# Mutating a nanobody against a LysR family regulator

A tyrosine on a target helix sat where the CDR2 and CDR3 loops of the starting nanobody met, beside a largely nonpolar surface edged by an arginine. The target was a LysR family regulatory helix-turn-helix protein from Cupriavidus, possibly a single domain of it. Structures and outcomes alike came from computer prediction, with nothing measured at the bench.

Target sequence: MDQLAAMQIFTNIVDRGGCVRASEALGIPKSVIFRSIILLESQLGARLICRTTRNVRLTEEGAYYYGMCKRILSAIAEADLSEGQNQA

Starting nanobody: QVQLQESGGGLVQAGGSLRLSCAGSGRIDSSYFIAWFRQAPGKEREFVSSIRWSGTFAVYRDSVKGRFTIARDNAANAVYLQMNSLKPEDTAVYYCAAAHSNSTLNYWGQGTQVTVSS

In silico complex, binder last:
């Protein structure tokens, strides 16, 4: 699975407060959402979401990865407009 | 303050390899990540790869997966981008950038030219 797609799925789970809401927002079946997160955690070697709670809660590594994902995804969108050269 | 220095660019034949390095100094720690971007003449700057400064959470754009590897070089206090199986379309100025996970990409290097000849 593409890591950028997995990053988008993960951030949507966090932003929308759960896999069901992320599934509805992305138009992706809930089973695919679950499998994508399991695969992502395996590829990263880190647990990102606490599995033992009803609510979406991030581990410490999950909170870090979330911030990184948001910055990278935002930078990709801005880079498509050729604007990043002005930073000194 | 974080400072970044790219190195390792150059001219290489198609199918060849190069290793870029992004050396970091100042107050950079595991709360930061490094991202590589590239820009070819007349084209938009595009994301290539990123990694947490500690060496975890590597990310790649699809077109470079399997050819490029990003990793931490603890001895050099740097992040490197190993570029294998290079193609002419990889020709660009490559930039490294850094940000704290909660901020914009505020720290950019000067860029290093990579040229892949056919």
């Amino acid at each position: 699975m593409d890591q950028l797609a997995a990053m988008q799925i993960f951030t949507n789970i966090v932003d929308r407060g759960g896999c069901v809401r992320a599934s509805e927002a992305l138009g992706i079946p809930k089973s695919v959402i679950f499998r994508s997160i399991i695969l992502l955690e395996s590829q990263l070697g880190a647990r990102l979401i606490c599995r033992t709670t009803r609510n979406v809660r991030l581990t410490e590594e999950g909170a870090y990865y979330y911030g990184m994902c948001k910055r990278i995804l935002s930078a990709i969108a801005e880079a498509d407009l050729s604007e990043g050269q002005n930073q000194a | 303050q974080v400072q970044l220095q790219e190195s390792g660019g150059g001219l290489v034949q198609a199918g060849g390899s190069l290793r870029l390095s992004c050396a970091g100094s100042g107050r950079i720690d595991s709360s930061y990540f490094i991202a590589w971007f590239r820009q070819a003449p007349g084209k938009e700057r595009e994301f290539v790869s990123s990694i947490r400064w500690s060496g975890t959470f590597a990310v790649y754009r699809d077109s470079v997966k399997g050819r490029f590897t990003i990793a931490r070089d603890n001895a050099a206090n740097a992040v490197y981008l190993q570029m294998n199986s290079l193609k002419p379309e990889d020709t660009a100025v490559y930039y490294c950038a850094a940000a704290h996970s909660n901020s914009t990409l505020n720290y950019w290097g000067q860029g290093t030219q990579v040229t892949v000849s056919s």

Numbering runs sequentially along each chain, not by an antibody scheme, and every mutation was in the binder.

## Trial 1

R52->L and F57->W in CDR2 came with S101->N in CDR3. All the old residues touched target Y64, with S101 also meeting G67 and F57 covering L44, A46, L48, E61 and Y65. The predicted verdict was reduced binding. No reliable pose emerged to explain it, and the starting design remained the current lead.

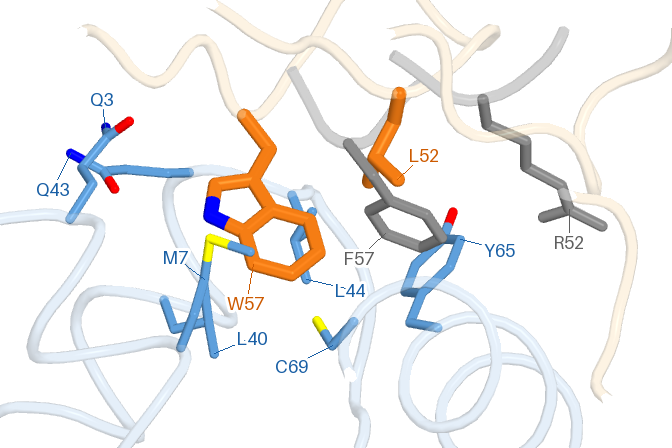
F57->W and R52->L, old side chains gray and new ones orange, with target residues including M7, L44 and Y65 in blue. The close-ups each come from a single predicted structure, whose polar contacts are dashed; only those that persist from model to model count as bonds in the text.

## Trial 2

S101->L, L105->P and N106->T altered CDR3. S101 lay against target Y64 and G67, L105 grazed target A75, and N106 had no steady partner. The computed binding call was a large gain, making this the current lead.

L101 additionally reached target M68, T106 hydrogen-bonded to target R71, and P105 brushed that arginine. Target Y64 gained packing from binder F33 and a backbone hydrogen bond with R52. Binder F37 picked up target I72, while F57 lost target L48. Added nonpolar burial and hydrogen bonding probably helped, though no mutation was isolated.

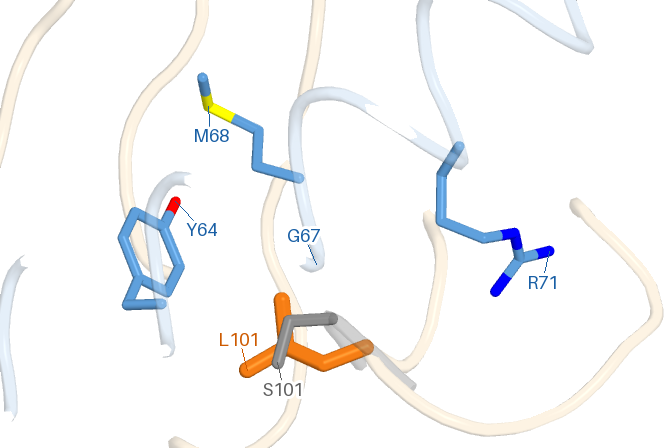
S101->L beside target Y64, G67, M68 and R71.

## Trial 3

F33->M in CDR1 was paired with H100->Y. F33 rested on target Y64, M68, R71 and I72, and H100 made a backbone hydrogen bond to R71. Under these mutations, predicted affinity fell sharply. The pose was uncertain, but flexible methionine may have been a poor substitute for a broad, flat ring.

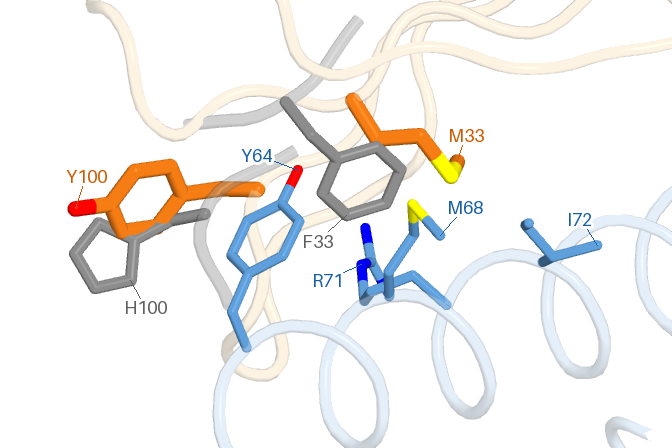
F33->M and H100->Y with target Y64, M68, R71 and I72.

## Trial 4

H100->L and L101->M changed neighbors, the first bonded through the backbone to target R71, the second packed against target Y64, G67 and M68. Compared with the current lead, the variant's modelled binding was judged far worse. Without a dependable pose, the cause stayed unclear.

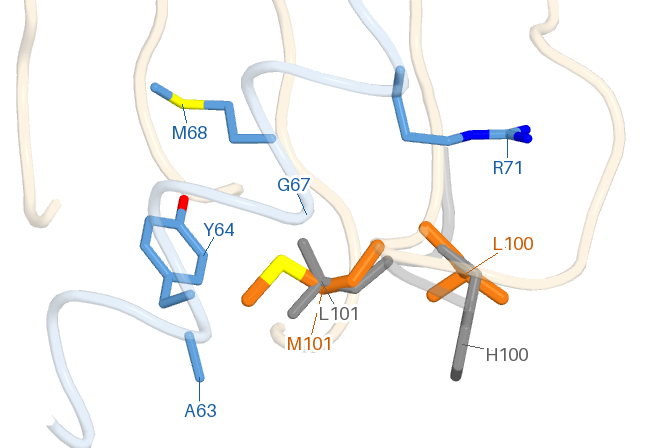
L101->M and H100->L near target Y64, G67, M68 and R71.

## Trial 5

L101->P replaced the leucine on target Y64, G67 and M68, and T104->S changed a residue skimming target R71. Relative to the current lead, the variant was predicted to bind worse.

S104 still skimmed target R71, but P101 missed M68. Target Y64 lost binder F33 and traded its backbone hydrogen bond with R52 for bonds with binder S31 and Y32. Proline's shorter reach and constrained backbone may have disturbed the fit.

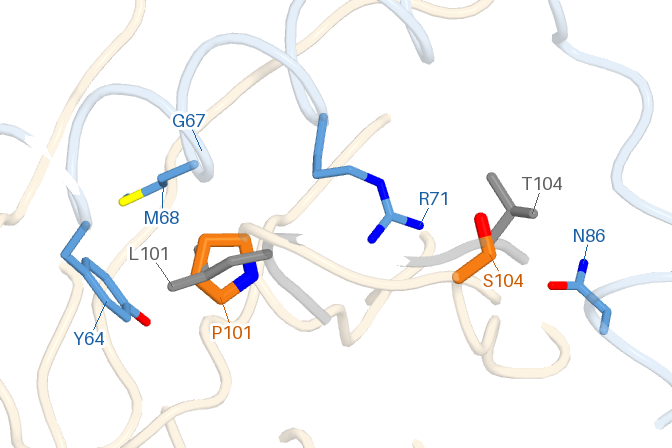
L101->P and T104->S with target Y64, G67, M68 and R71.

## Trial 6

The mutations were I51->D, R52->W and S103->Y. I51 grazed target Y64, R52 packed and hydrogen-bonded there, and S103 made a backbone hydrogen bond to target R71. The computed verdict was greatly reduced binding. No pose could be trusted, though a charge at normally buried position 51 may have unsettled CDR2.

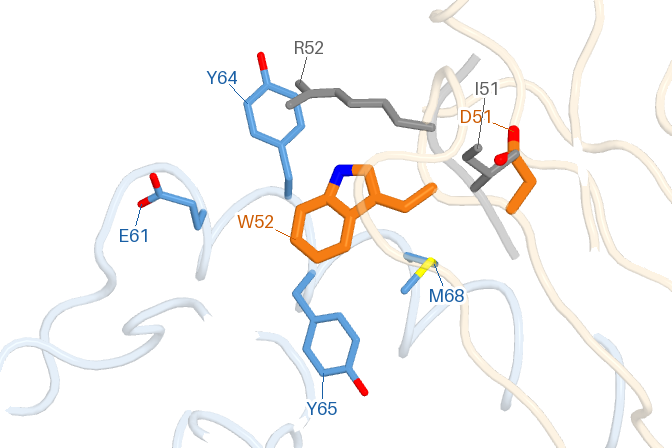
R52->W and I51->D near target E61, Y64, Y65 and M68.

## Trial 7

A58->P, L101->A and P105->S came together. A58 had no steady contact, L101 covered target Y64, G67 and M68, and P105 brushed target R71. The predicted binding call was a large loss.

A101 kept only target Y64, while P58 grazed target L44 and S105 target R71. Target Y64 also lost F33 packing and its hydrogen bond with R52, and binder F47 left target M7. Alanine was plausibly too small for leucine's patch.

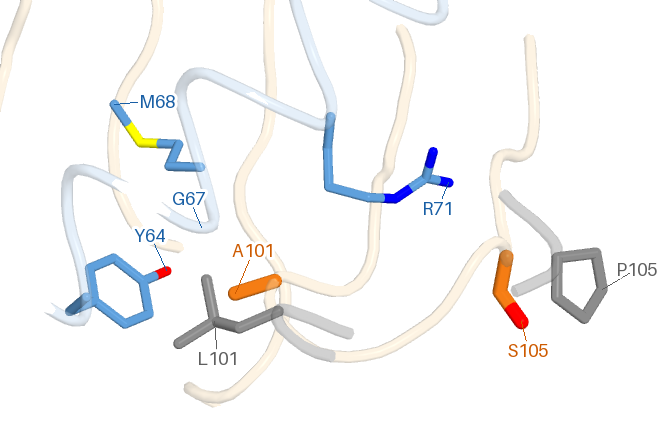
L101->A and P105->S with target Y64, G67, M68 and R71.

## Trial 8

A58->T and A99->L enlarged two alanines, the first without a steady partner and the second against target R71. Modelled affinity went up, and the variant became the current lead.

T58 lightly touched target L44, and L99 stayed on target R71. Leucine may have covered the arginine's nonpolar stem more fully, although threonine could also have contributed.

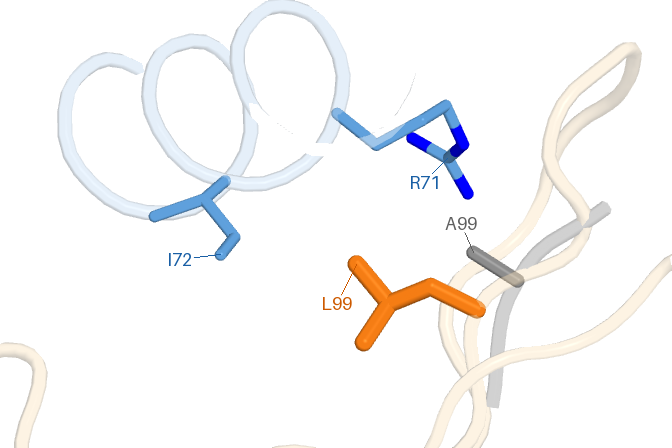
A99->L beside target R71 and I72.

## Trial 9

This trial combined F33->A, R52->F, F57->L and T106->Y. Binder F33, R52 and F57 surrounded target Y64, and T106 hydrogen-bonded to target R71. Against the current lead, predicted binding was judged far worse.

The pose shifted. A33 kept only target I72, F52 moved to target Y65, M68 and I72, and L57 lay on target Q3 and L44. Y106 packed against target R71 and A75 without the hydrogen bond. Removing both original rings may have released the hold on Y64.

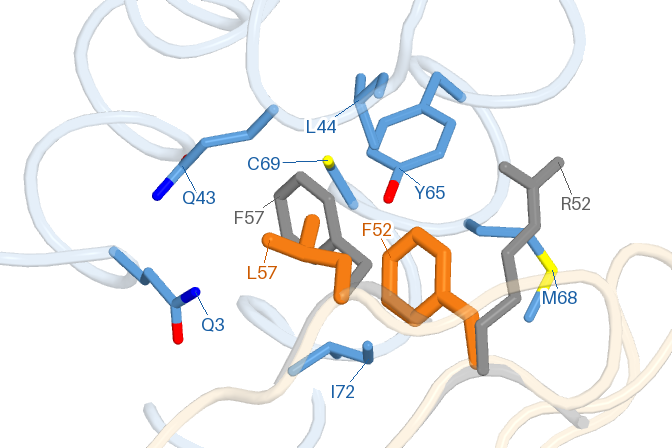
F57->L and R52->F, with the old binder laid onto the new pose, near target Q3, L44, Y65, M68 and I72.

## Trial 10

V59->A shortened a residue on target Q3 and M68, and T106->R replaced a hydrogen-bond partner of target R71. The variant was expected to bind far worse than the current lead.

A59 kept only faint contacts, and R106 merely brushed target N86 and Q87. Binder L99 gained target I72 and A75, but F33 lost target Y64 and F57 lost target L44. Thinner packing and repulsion between the arginines were both plausible causes.

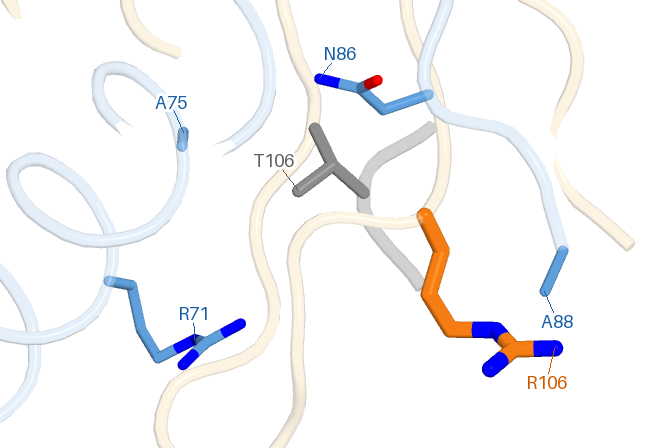
T106->R with target R71, A75, N86 and A88.

## Trial 11

R52->F, F57->V and L101->I all changed residues touching target Y64, with F57 also spanning target L44, E61 and Y65. The modelled verdict was much weaker binding. No convincing pose formed, though the beta-branched replacements may have fitted the helix surface poorly.

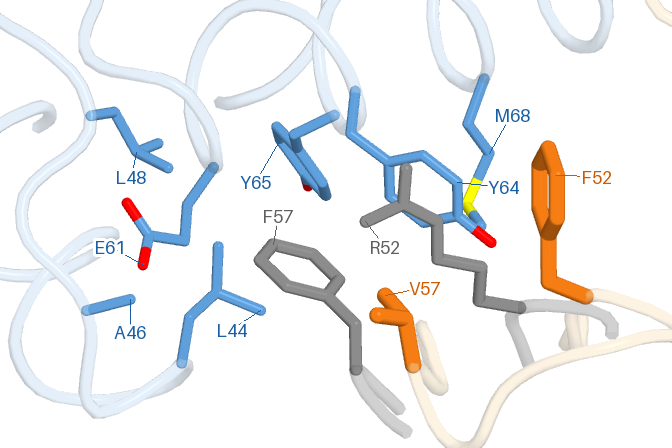
F57->V and R52->F near target L44, E61, Y64 and Y65.

## Trial 12

F33->Y came with S103->D and T104->A. All the old residues met target R71: F33 by packing, S103 by a backbone hydrogen bond and T104 only lightly. The computed binding call was a large loss. The pose was unresolved, so any cost of burying tyrosine's hydroxyl remained conjecture.

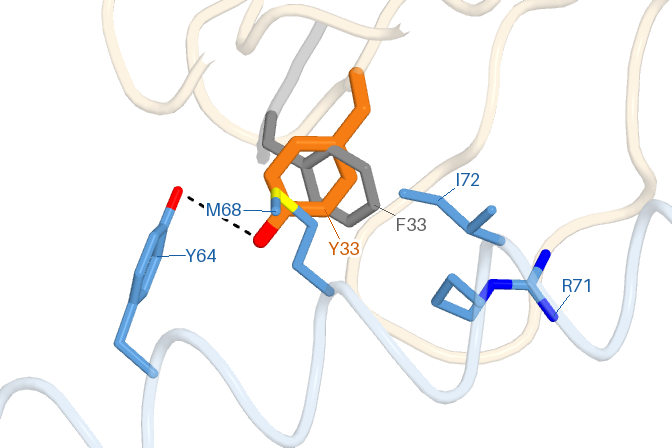
F33->Y beside target Y64, M68, R71 and I72.

## Trial 13

L99->W and T104->G replaced residues that respectively pressed against and grazed target R71. Under this pair, predicted affinity dropped steeply. There was no reliable pose, but tryptophan may have crowded the site, or glycine loosened CDR3.

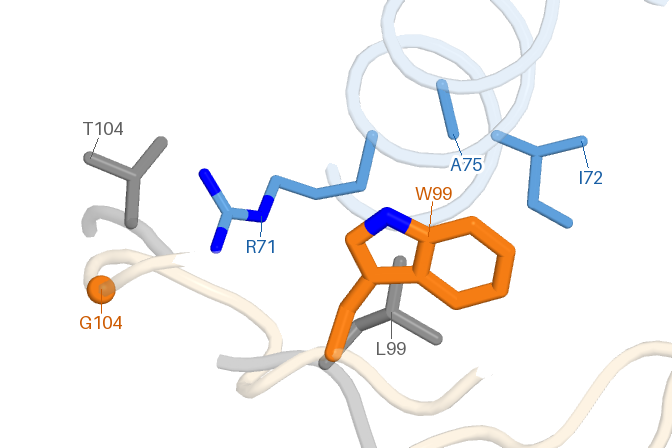
L99->W and T104->G near target R71, I72 and A75.

## Trial 14

S103->Y, T104->I and T106->N reworked the loop at target R71, to which S103 and T106 hydrogen-bonded while T104 brushed it. Beside the current lead, computed binding was judged far worse.

Each new residue nevertheless hydrogen-bonded to R71, Y103 and I104 through the backbone. Binder L99 gained target I72, and F33 lost target Y64. These contacts did not readily explain so large a loss.

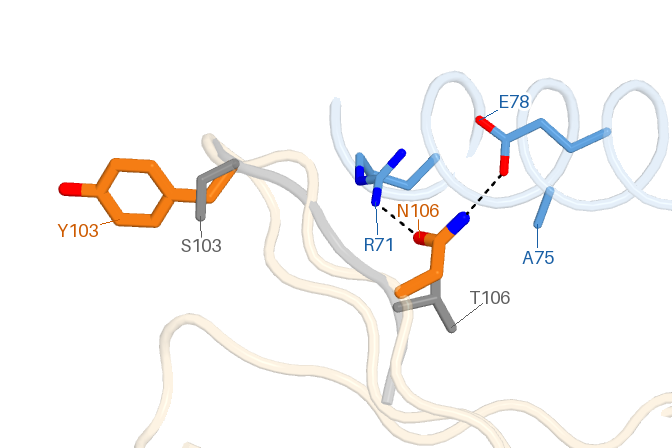
T106->N and S103->Y with target R71, A75 and E78.

## Trial 15

F33->I removed the ring on target Y64, M68, R71 and I72, and L99->G removed a side chain on R71. Relative to the current lead, far worse binding was predicted. The binder could not be placed with confidence, perhaps because too much nonpolar surface had gone.

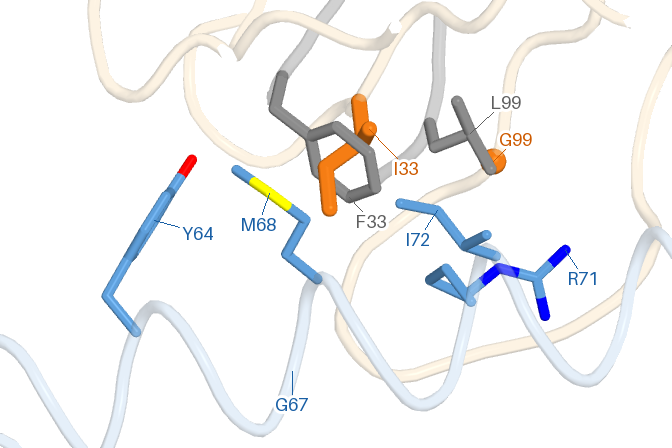
F33->I and L99->G near target Y64, M68, R71 and I72.

## Trial 16

I51->A, R52->T and F57->I were combined with L99->G. I51 skimmed target Y64, R52 and F57 packed against it, and L99 leaned on target R71. The predicted verdict was greatly reduced binding. No dependable pose emerged; every side chain had shrunk, which may have left gaps.

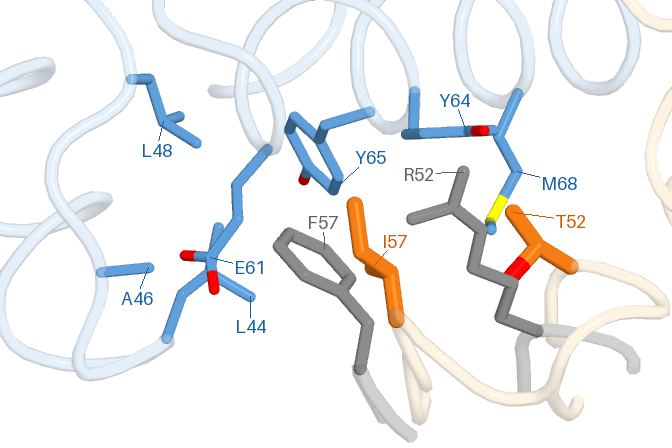
F57->I and R52->T near target L44, E61, Y64 and Y65.

## Trial 17

T58->I changed a residue grazing target L44, and L101->T the leucine on target Y64, G67 and M68. The modelled binding call was a loss. Both positions kept their partners, so the contacts gave no explanation, though smaller, polar threonine may have suited the patch less well.

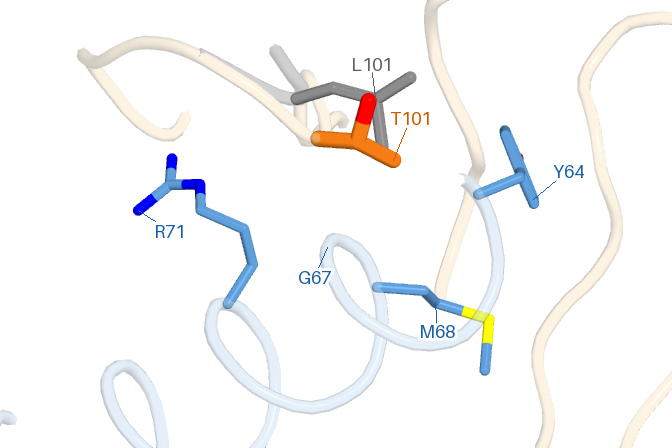
L101->T beside target Y64, G67, M68 and R71.

## Trial 18

S31->N and I34->M in CDR1 joined H100->N and N102->Y in CDR3. Only H100 had a steady contact, its backbone hydrogen bond to target R71. Predicted affinity rose, and this became the current lead.

N100 kept that bond, and the others still lacked steady partners. The contacts did not explain the gain, which might have reflected better support of the loops.

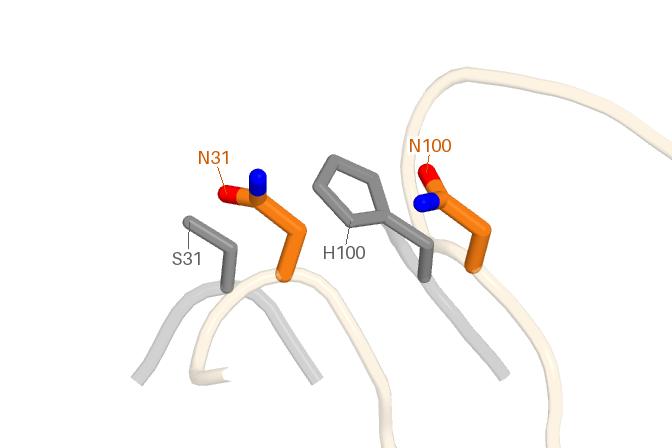
H100->N and S31->N, with no target residue near enough to draw.

## Trial 19

L101->F enlarged the residue on target Y64, G67 and M68, while Y107->N changed one with no steady contact. The variant was expected to bind worse than the current lead.

F101 kept the same partners, and binder T106 gained hydrogen bonds to target E78, leaving the loss unexplained. The ring may have fitted less well, or Y107 may have supported CDR3.

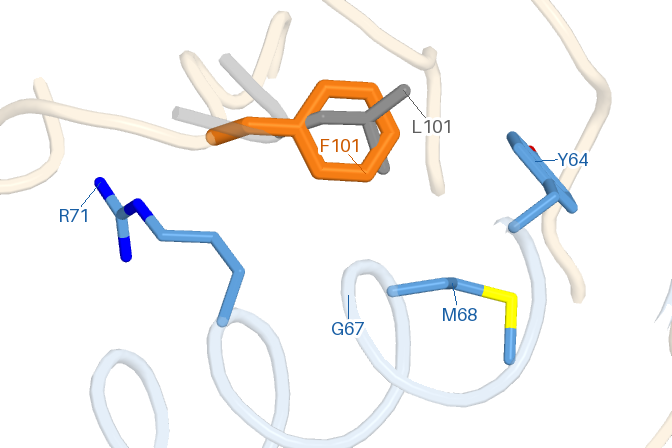
L101->F beside target Y64, G67, M68 and R71.

## What the target wants from a binder

The best design came from trial 18 and was predicted to bind far better than the start, with a confidently modelled interface. It carried S101->L, L105->P and N106->T from trial 2, A58->T and A99->L from trial 8, and finally S31->N, I34->M, H100->N and N102->Y.

Final nanobody: QVQLQESGGGLVQAGGSLRLSCAGSGRIDSNYFMAWFRQAPGKEREFVSSIRWSGTFTVYRDSVKGRFTIARDNAANAVYLQMNSLKPEDTAVYYCAALNLYSTPTYWGQGTQVTVSS

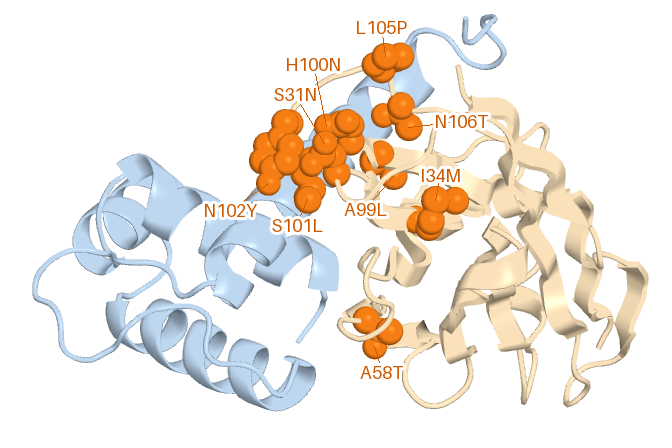
The whole final complex, target pale blue and binder pale orange, with side chains that differ from the start as orange spheres.

The predictions favored nonpolar cover along the target helix from Y64 to I72: phenylalanine at binder positions 33 and 57, valine at 59 and leucine at 101. Binder R52 packed against target Y64 and formed a salt bridge with target E60. Around target R71, they favored leucine at 99, backbone hydrogen bonds at 100 and 103, and a small hydrogen-bonding threonine at 106. The framework extended the interface, with F37 and F47 on target I72, W108 on target A75 and R45 paired with target E83.

The predictions disfavored variants that replaced binder F33, R52 or F57, exchanged L101, put glycine or tryptophan at 99, or put arginine or tyrosine at 106. Extra hydrogen bonds did not ensure a predicted gain. Because mutations always came in groups, each preference at a single position remained an inference.